# Minibinder variants against a YbjN domain-containing protein

Target, a YbjN domain-containing protein: MPEETKSPLEALIEPLEEFEYFADHQPAGDESLFERLYISLHVDEAQPDREYGVEIFFINDVTEVFGDQEEEEDAIIAQFMLILPFRIQIDAYLEVMRFCNLVNRMLPIGAFGLSEQDEAVYLRYCLAAESRAIPHNVLMEVVSAMEYACRAYASQFEALSTGAMKYDDIVREMEGNGQQLPSVGDPALFTNV

Starting binder: SWIEHFRNALLLDLLVNILLWKTGDKDAVVEMVEKLMELSRQGSSGLDLPDEVFERAVAYVRS

The predicted pose of the binder on its target:
Amino acid sequence: MPEETKSPLEALIEPLEEFEYFADHQPAGDESLFERLYISLHVDEAQPDREYGVEIFFINDVTEVFGDQEEEEDAIIAQFMLILPFRIQIDAYLEVMRFCNLVNRMLPIGAFGLSEQDEAVYLRYCLAAESRAIPHNVLMEVVSAMEYACRAYASQFEALSTGAMKYDDIVREMEGNGQQLPSVGDPALFTNV
Amino acid sequence: SWIEHFRNALLLDLLVNILLWKTGDKDAVVEMVEKLMELSRQGSSGLDLPDEVFERAVAYVRS
């Protein structure tokens, strides 16, 4: 071809850079069986060594490597994954699980979760699409929503994960700052006024 | 890094479950996991993980 054709993930770099995100592309080849895109988010300016990054890849690319050919009617699944840059102390898992449940009720997309075996909190969203050509407005909506979620909740997740605070302390602090939180045990919060 | 390890482990779990869902072919999924383990030993997988993680995935698929 007279000029190189950009891969579906490589094509996302330009719109991301227009919004001042750093993006790093790993092509499929000798170092990796499938392509990935890493996007550095702007979450914690006070601790720049702490990187909050979203990795994007197509699950379909991995299944194709192992001889499972993509069928024409199969949906494309793009995974967006972020790992929070701190570990969970073993005594904090239940506190963190409760906070995941609370926060997830307010997320427009994605969900926080944890793995007890790997001692980390993740934020994950899987986009089902008709093709690998992700529309730029969809891309930016997902990335900005994940960035917002990290900006809003990462410090609370860290305080819980390190044992510095308990779930009830975090909730009390958030309510004291004027945050409206859903409550399963307080119907007065949902009363029409 | 431990972040890379965690990300790779979650990706393997997701991959295994999606392939089981789409194909229903346990033997093919086991073969894939074992091939990934060999490639990981060579640094060629893009999913570098200790053998124990792949072995747990095989046991899960066979259960």

All structures and binding effects described here are computed, not measured.

## Trial 1

Problem: Is L14S+L15I predicted to bind better than the starting design, worse, or the same?

Solution: Better, and it becomes the template. The start has no reliable pose, whereas binder S14 now hydrogen-bonds to target Q79 and R124, and I15 rests against target F57 and V62. Both pairings make chemical sense, but neither replacement is tested alone.

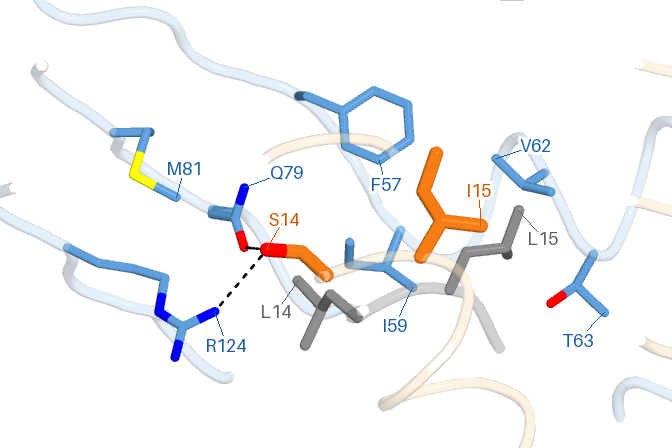
L14S+L15I near target F57, V62, Q79 and R124, with old side chains gray, new ones orange and target residues blue. Throughout, dashed lines are the polar contacts of just the one model drawn; the text goes by what most predictions agree on, which may be fewer bonds.

## Trial 2

Problem: How would you describe the predicted impact of F6R+I18L on binding?

Solution: Negligible, most likely, so the template stays. Binder R6 adds a hydrogen bond to the target D118 backbone, perhaps offset by repulsion from target R87. Leucine at 18 touches target I59, as isoleucine does.

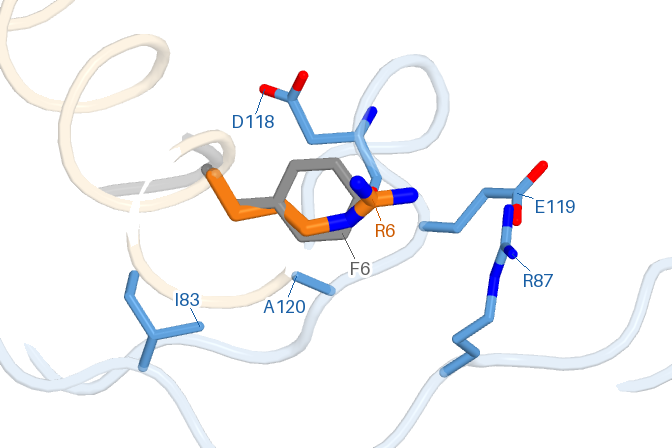
F6R beside target R87, D118 and A120.

## Trial 3

Problem: Compared with the template, does F6D+S44Y improve predicted binding?

Solution: No, it declines. Binder D6 replaces phenylalanine's packing on target D118 and A120 with contact to I83, and D118 probably repels it. Binder Y44 touches target D30 and L33 but loses serine's hydrogen bonds to that loop.

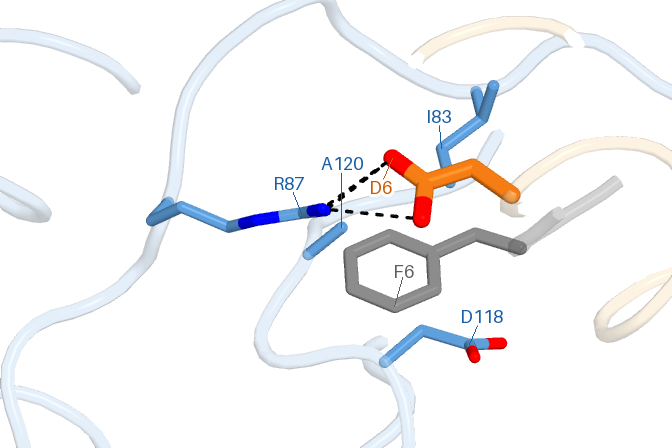
F6D beside target I83, D118 and A120.

## Trial 4

Problem: Is I18Y+S44K modelled to bind better than the template, worse, or the same?

Solution: Far better, and both replacements carry forward. Where isoleucine meets only target I59, Y18 also reaches target I77 and hydrogen-bonds to N60, a mixed surface that plausibly suits a hydroxyl-bearing ring. Binder K44 gives up serine's hydrogen bonds, while K22 gains a salt bridge with target D74. Each replacement's share is unknown.

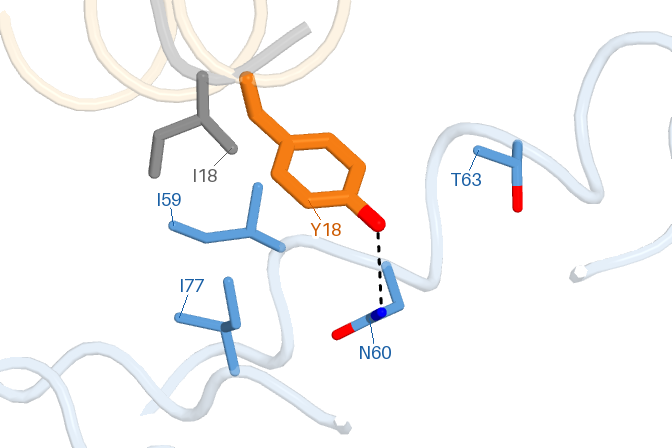
I18Y among target I59, N60, T63 and I77.

## Trial 5

Problem: What effect on binding would you expect from N8F+L10E?

Solution: Negative, most likely. Binder F8 loses asparagine's hydrogen bond to target R36. Binder E10 loses leucine's contact with target Y122 and brings a negative charge near target D118. Either change could hurt.

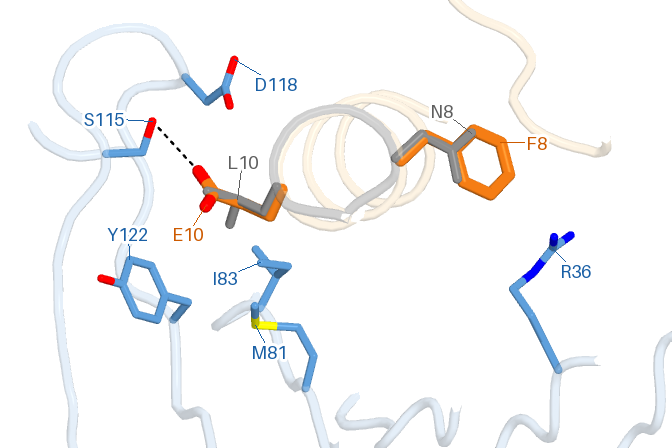
N8F+L10E near target R36, M81, D118 and Y122.

## Trial 6

Problem: Does S14N+S45G improve computed binding over the template?

Solution: No, it falls sharply. Binder N14 keeps the hydrogen bond to target Q79, but G45 loses the backbone bond to target L33, and neighbouring G46 loses its bond to target E31. Glycine may make the binder loop too flexible, though N14 could contribute.

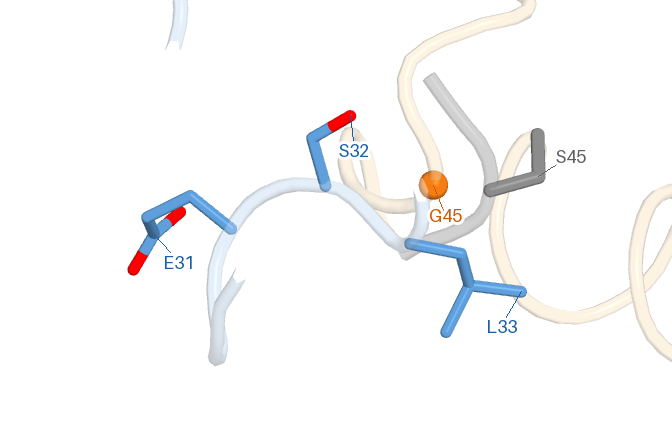
S45G beside target E31, S32 and L33.

## Trial 7

Problem: Is predicted binding better, worse, or the same with R7S+S45A?

Solution: Worse. Binder S7 exchanges arginine's contacts with target Y38 and E55 for I83 and D118, while A45 keeps the backbone bond to target L33. The pose shifts and binder W2 leaves target P85, F86 and R87, which may explain the decline.

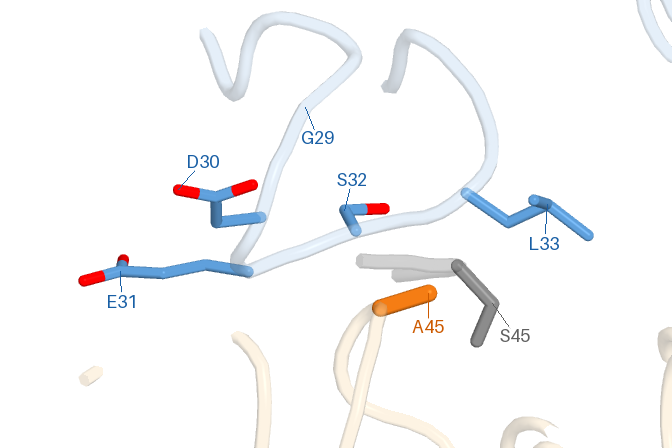
S45A along target D30, E31, S32 and L33.

## Trial 8

Problem: How would you describe the modelled impact of L19A on binding?

Solution: Positive, most likely, and this becomes the template. Alanine gives up leucine's contact with target V62, but binder L36 now reaches that residue and binder Y18 gains target T63. A smaller side chain may let the first helix settle more comfortably.

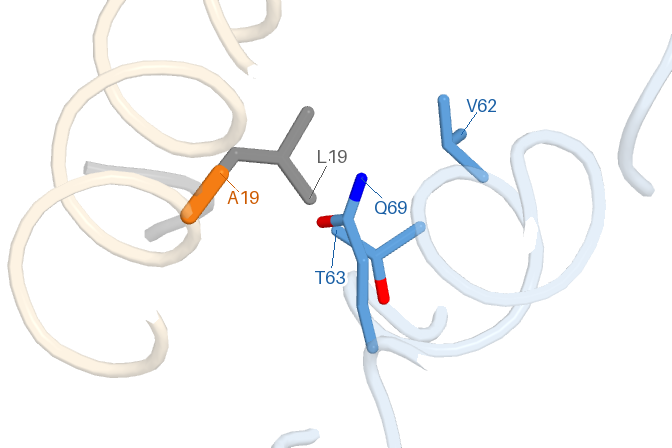
L19A near target V62, T63 and Q69.

## Trial 9

Problem: Is G43N+K44Y predicted to bind more strongly than the template?

Solution: No, more weakly. Both binder loop positions only graze the target loop around D30 and E31, before and after, so the contacts leave this result unexplained.

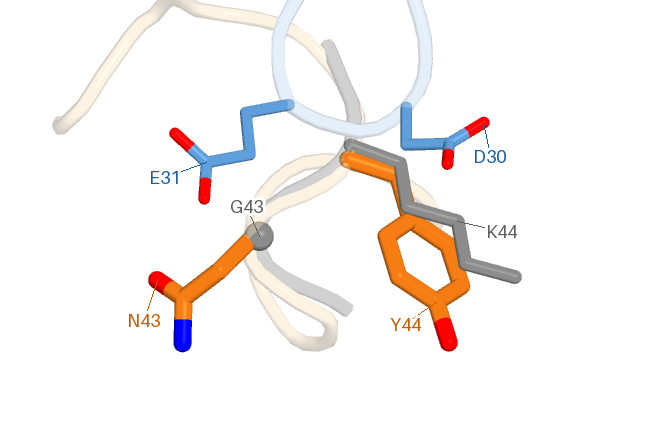
G43N+K44Y beside target D30 and E31.

## Trial 10

Problem: Does M32Y+L36I make computed binding better, worse, or the same?

Solution: Worse. On the binder's second helix, Y32 extends from target F66 to V62 and V65. However, I36 trades target V62 and F66 for L33, and binder K35 also loses F66. These losses may outweigh the ring's added reach.

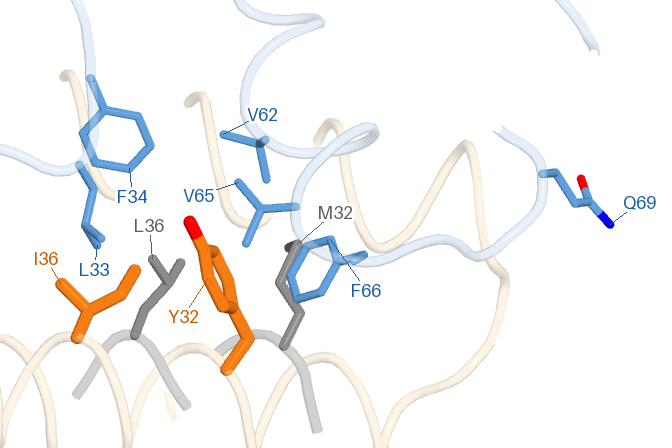
M32Y+L36I near target L33, V62, V65 and F66.

## Trial 11

Problem: What is the expected impact of A9L on binding?

Solution: Negligible, most likely, and the template is unchanged. Alanine only brushes target D118 and leucine finds no consistent partner, so the extra hydrophobic bulk apparently goes unused.

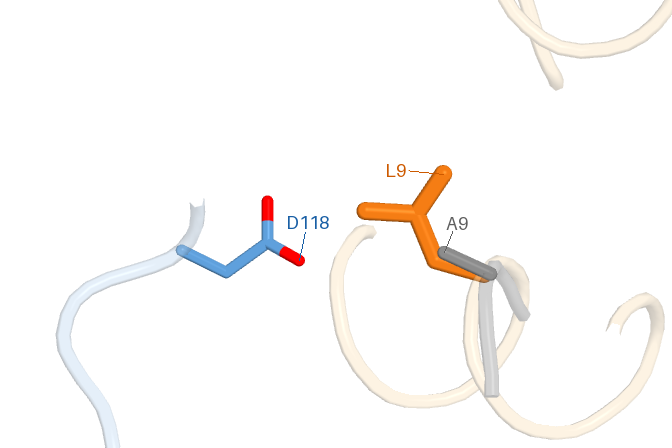
A9L near target D118.

## Trial 12

Problem: Compared with the template, does G46K+L47Y improve modelled binding?

Solution: No, it drops steeply. Binder K46 touches target Q26 but loses glycine's backbone hydrogen bonds to target E31 and R36. Binder Y47 keeps target F34 and adds R36. Glycine may permit a loop shape that lysine disfavors, although the replacements are not separated.

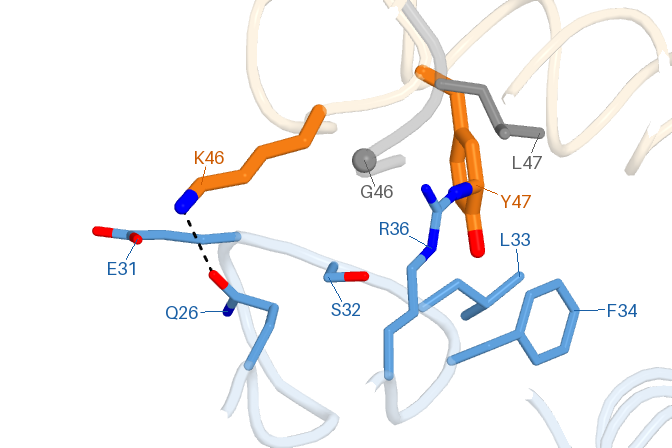
G46K+L47Y near target Q26, E31, F34 and R36, with the old binder overlaid on the new pose.

## Trial 13

Problem: Is L36N predicted to bind better than the template, worse, or the same?

Solution: Far worse. Leucine nestles against target V62 and F66, whereas asparagine merely skims target L33 and F34. Binder K35 also loses target F66, and binder G46 its bond to target E31. This lone replacement suggests that the hydrophobic patch needs a nonpolar partner.

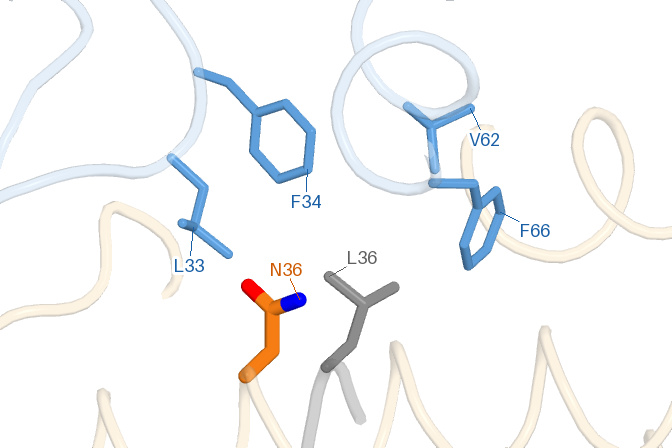
L36N among target L33, F34, V62 and F66.

## Trial 14

Problem: How would you describe the computed effect of K22Y+S45T on binding?

Solution: Negative, most likely. Binder Y22 touches target T63 but forfeits the salt bridge with target D74. Binder T45 retains the backbone bond to target L33, so the lost charge pair is a plausible, unproven cause.

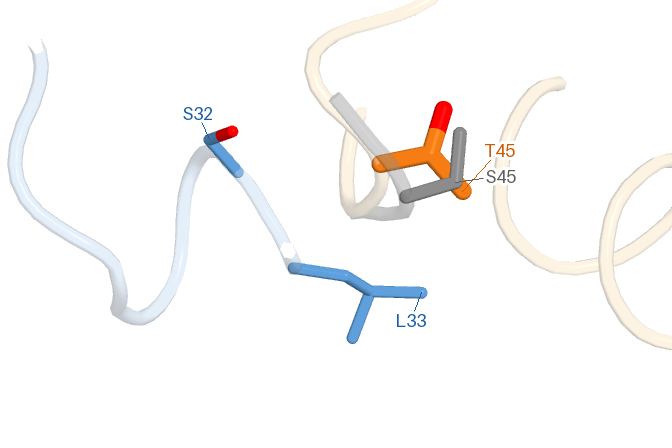
S45T beside target S32 and L33.

## Trial 15

Problem: Does S45F+L47Y strengthen predicted binding?

Solution: No, it weakens. Binder F45 keeps its backbone bond and leans on target L33 and F34, while Y47 moves from target F34 to R36. Binder N8 and L11 lose target R36 and F34 respectively, suggesting that the rings displace useful contacts.

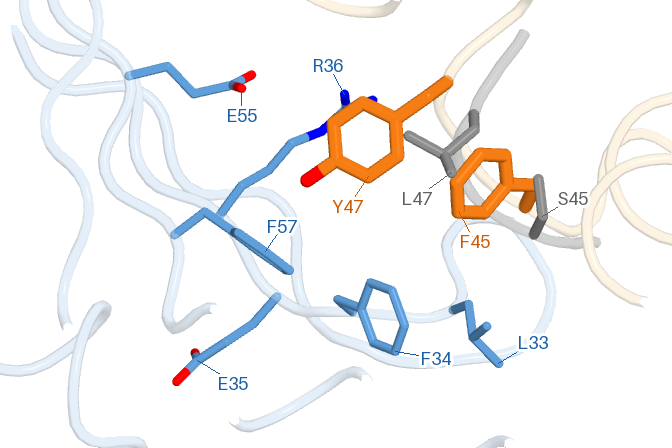
S45F+L47Y near target L33, F34 and R36.

## Trial 16

Problem: Is modelled binding better, worse, or the same with F6M+Y18Q?

Solution: Worse. Binder M6 keeps target D118 and A120 and adds I83. Binder Q18 retains only target I59, losing T63, I77 and the N60 hydrogen bond, which seems the likelier cost.

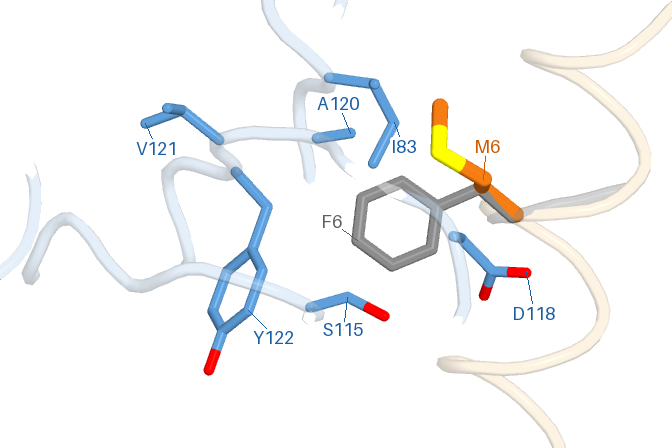
F6M beside target I83, D118 and A120.

## Trial 17

Problem: What impact on binding would you predict for F6V+R7T?

Solution: Positive, most likely, and both enter the template. Binder V6 adds target I83 to phenylalanine's contacts, while T7 still touches target E55 but loses arginine's salt bridge and its contact with target Y38. Binder W2 gains a hydrogen bond to the target D118 backbone. Together, the smaller side chains may seat this helix end better.

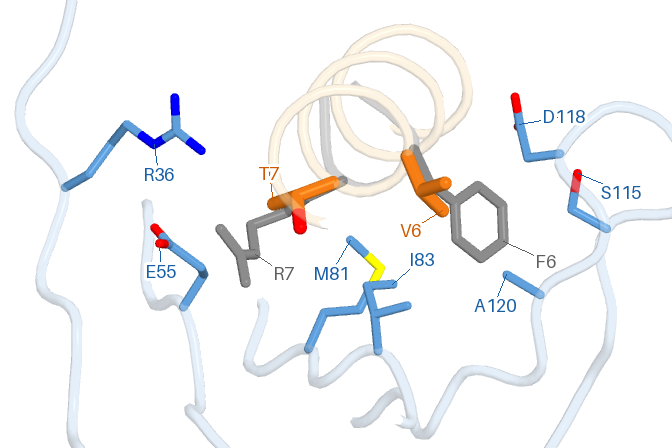
F6V+R7T near target E55, I83, D118 and A120.

## Trial 18

Problem: Compared with the template, does Y18N+L36V improve computed binding?

Solution: No, it declines. Binder N18 keeps target I59 but loses N60, T63 and I77. Binder V36 holds target F66 while exchanging V62 for L33. Both side chains may be too short.

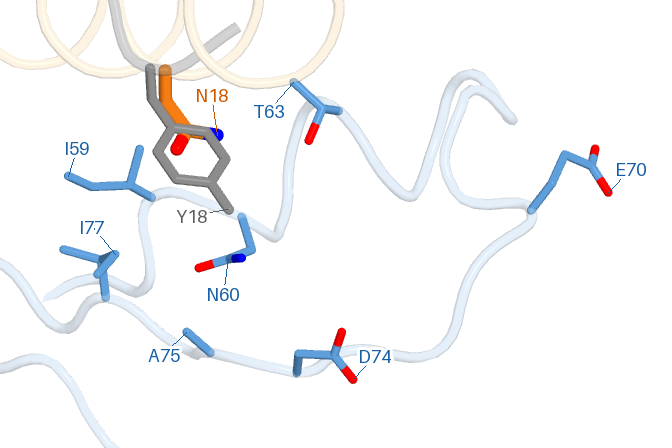
Y18N among target I59, N60, T63 and I77.

## What this target wants from a binder

The best design, from trial 17, carries F6V+R7T+L14S+L15I+I18Y+L19A+S44K. It has a confidently modelled interface and is predicted to bind far better than the start.

Its sequence: SWIEHVTNALLLDSIVNYALWKTGDKDAVVEMVEKLMELSRQGKSGLDLPDEVFERAVAYVRS

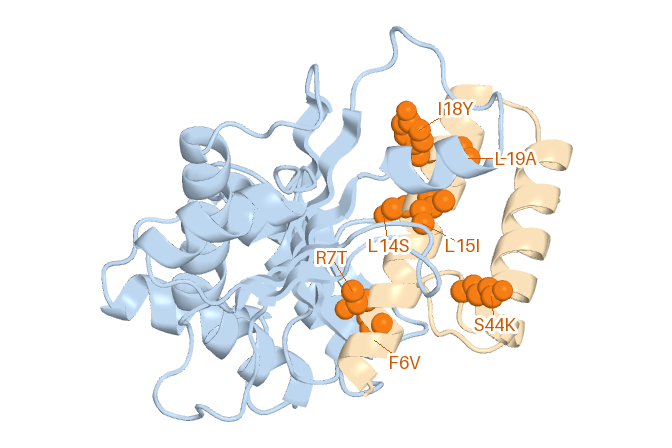
The final complex, with the target pale blue, the binder pale orange and side chains that differ from the start as orange spheres.

Along the binder's first helix, the predictions favor hydrophobic W2 against target P85 to R87, L10 against target M81 and Y122, and L11 and I15 against target F57. They also favor compact residues at 6 and 7 together, and alanine at 19. Polar groups need matching partners: binder N8 with target R36, S14 with target Q79 and R124, the large Y18 with target N60, and positive K22 with target D74.

Beyond that helix, they favor leucine at 36 against target V62 and F66, and a loop of S45, G46 and L47 that bonds to the target backbone and covers target F34.

They disfavor a polar residue at 36. With less certainty, because these replacements come in pairs, they also disfavor acidic side chains near target D118, short amides at 18, and replacing binder residues 45 to 47.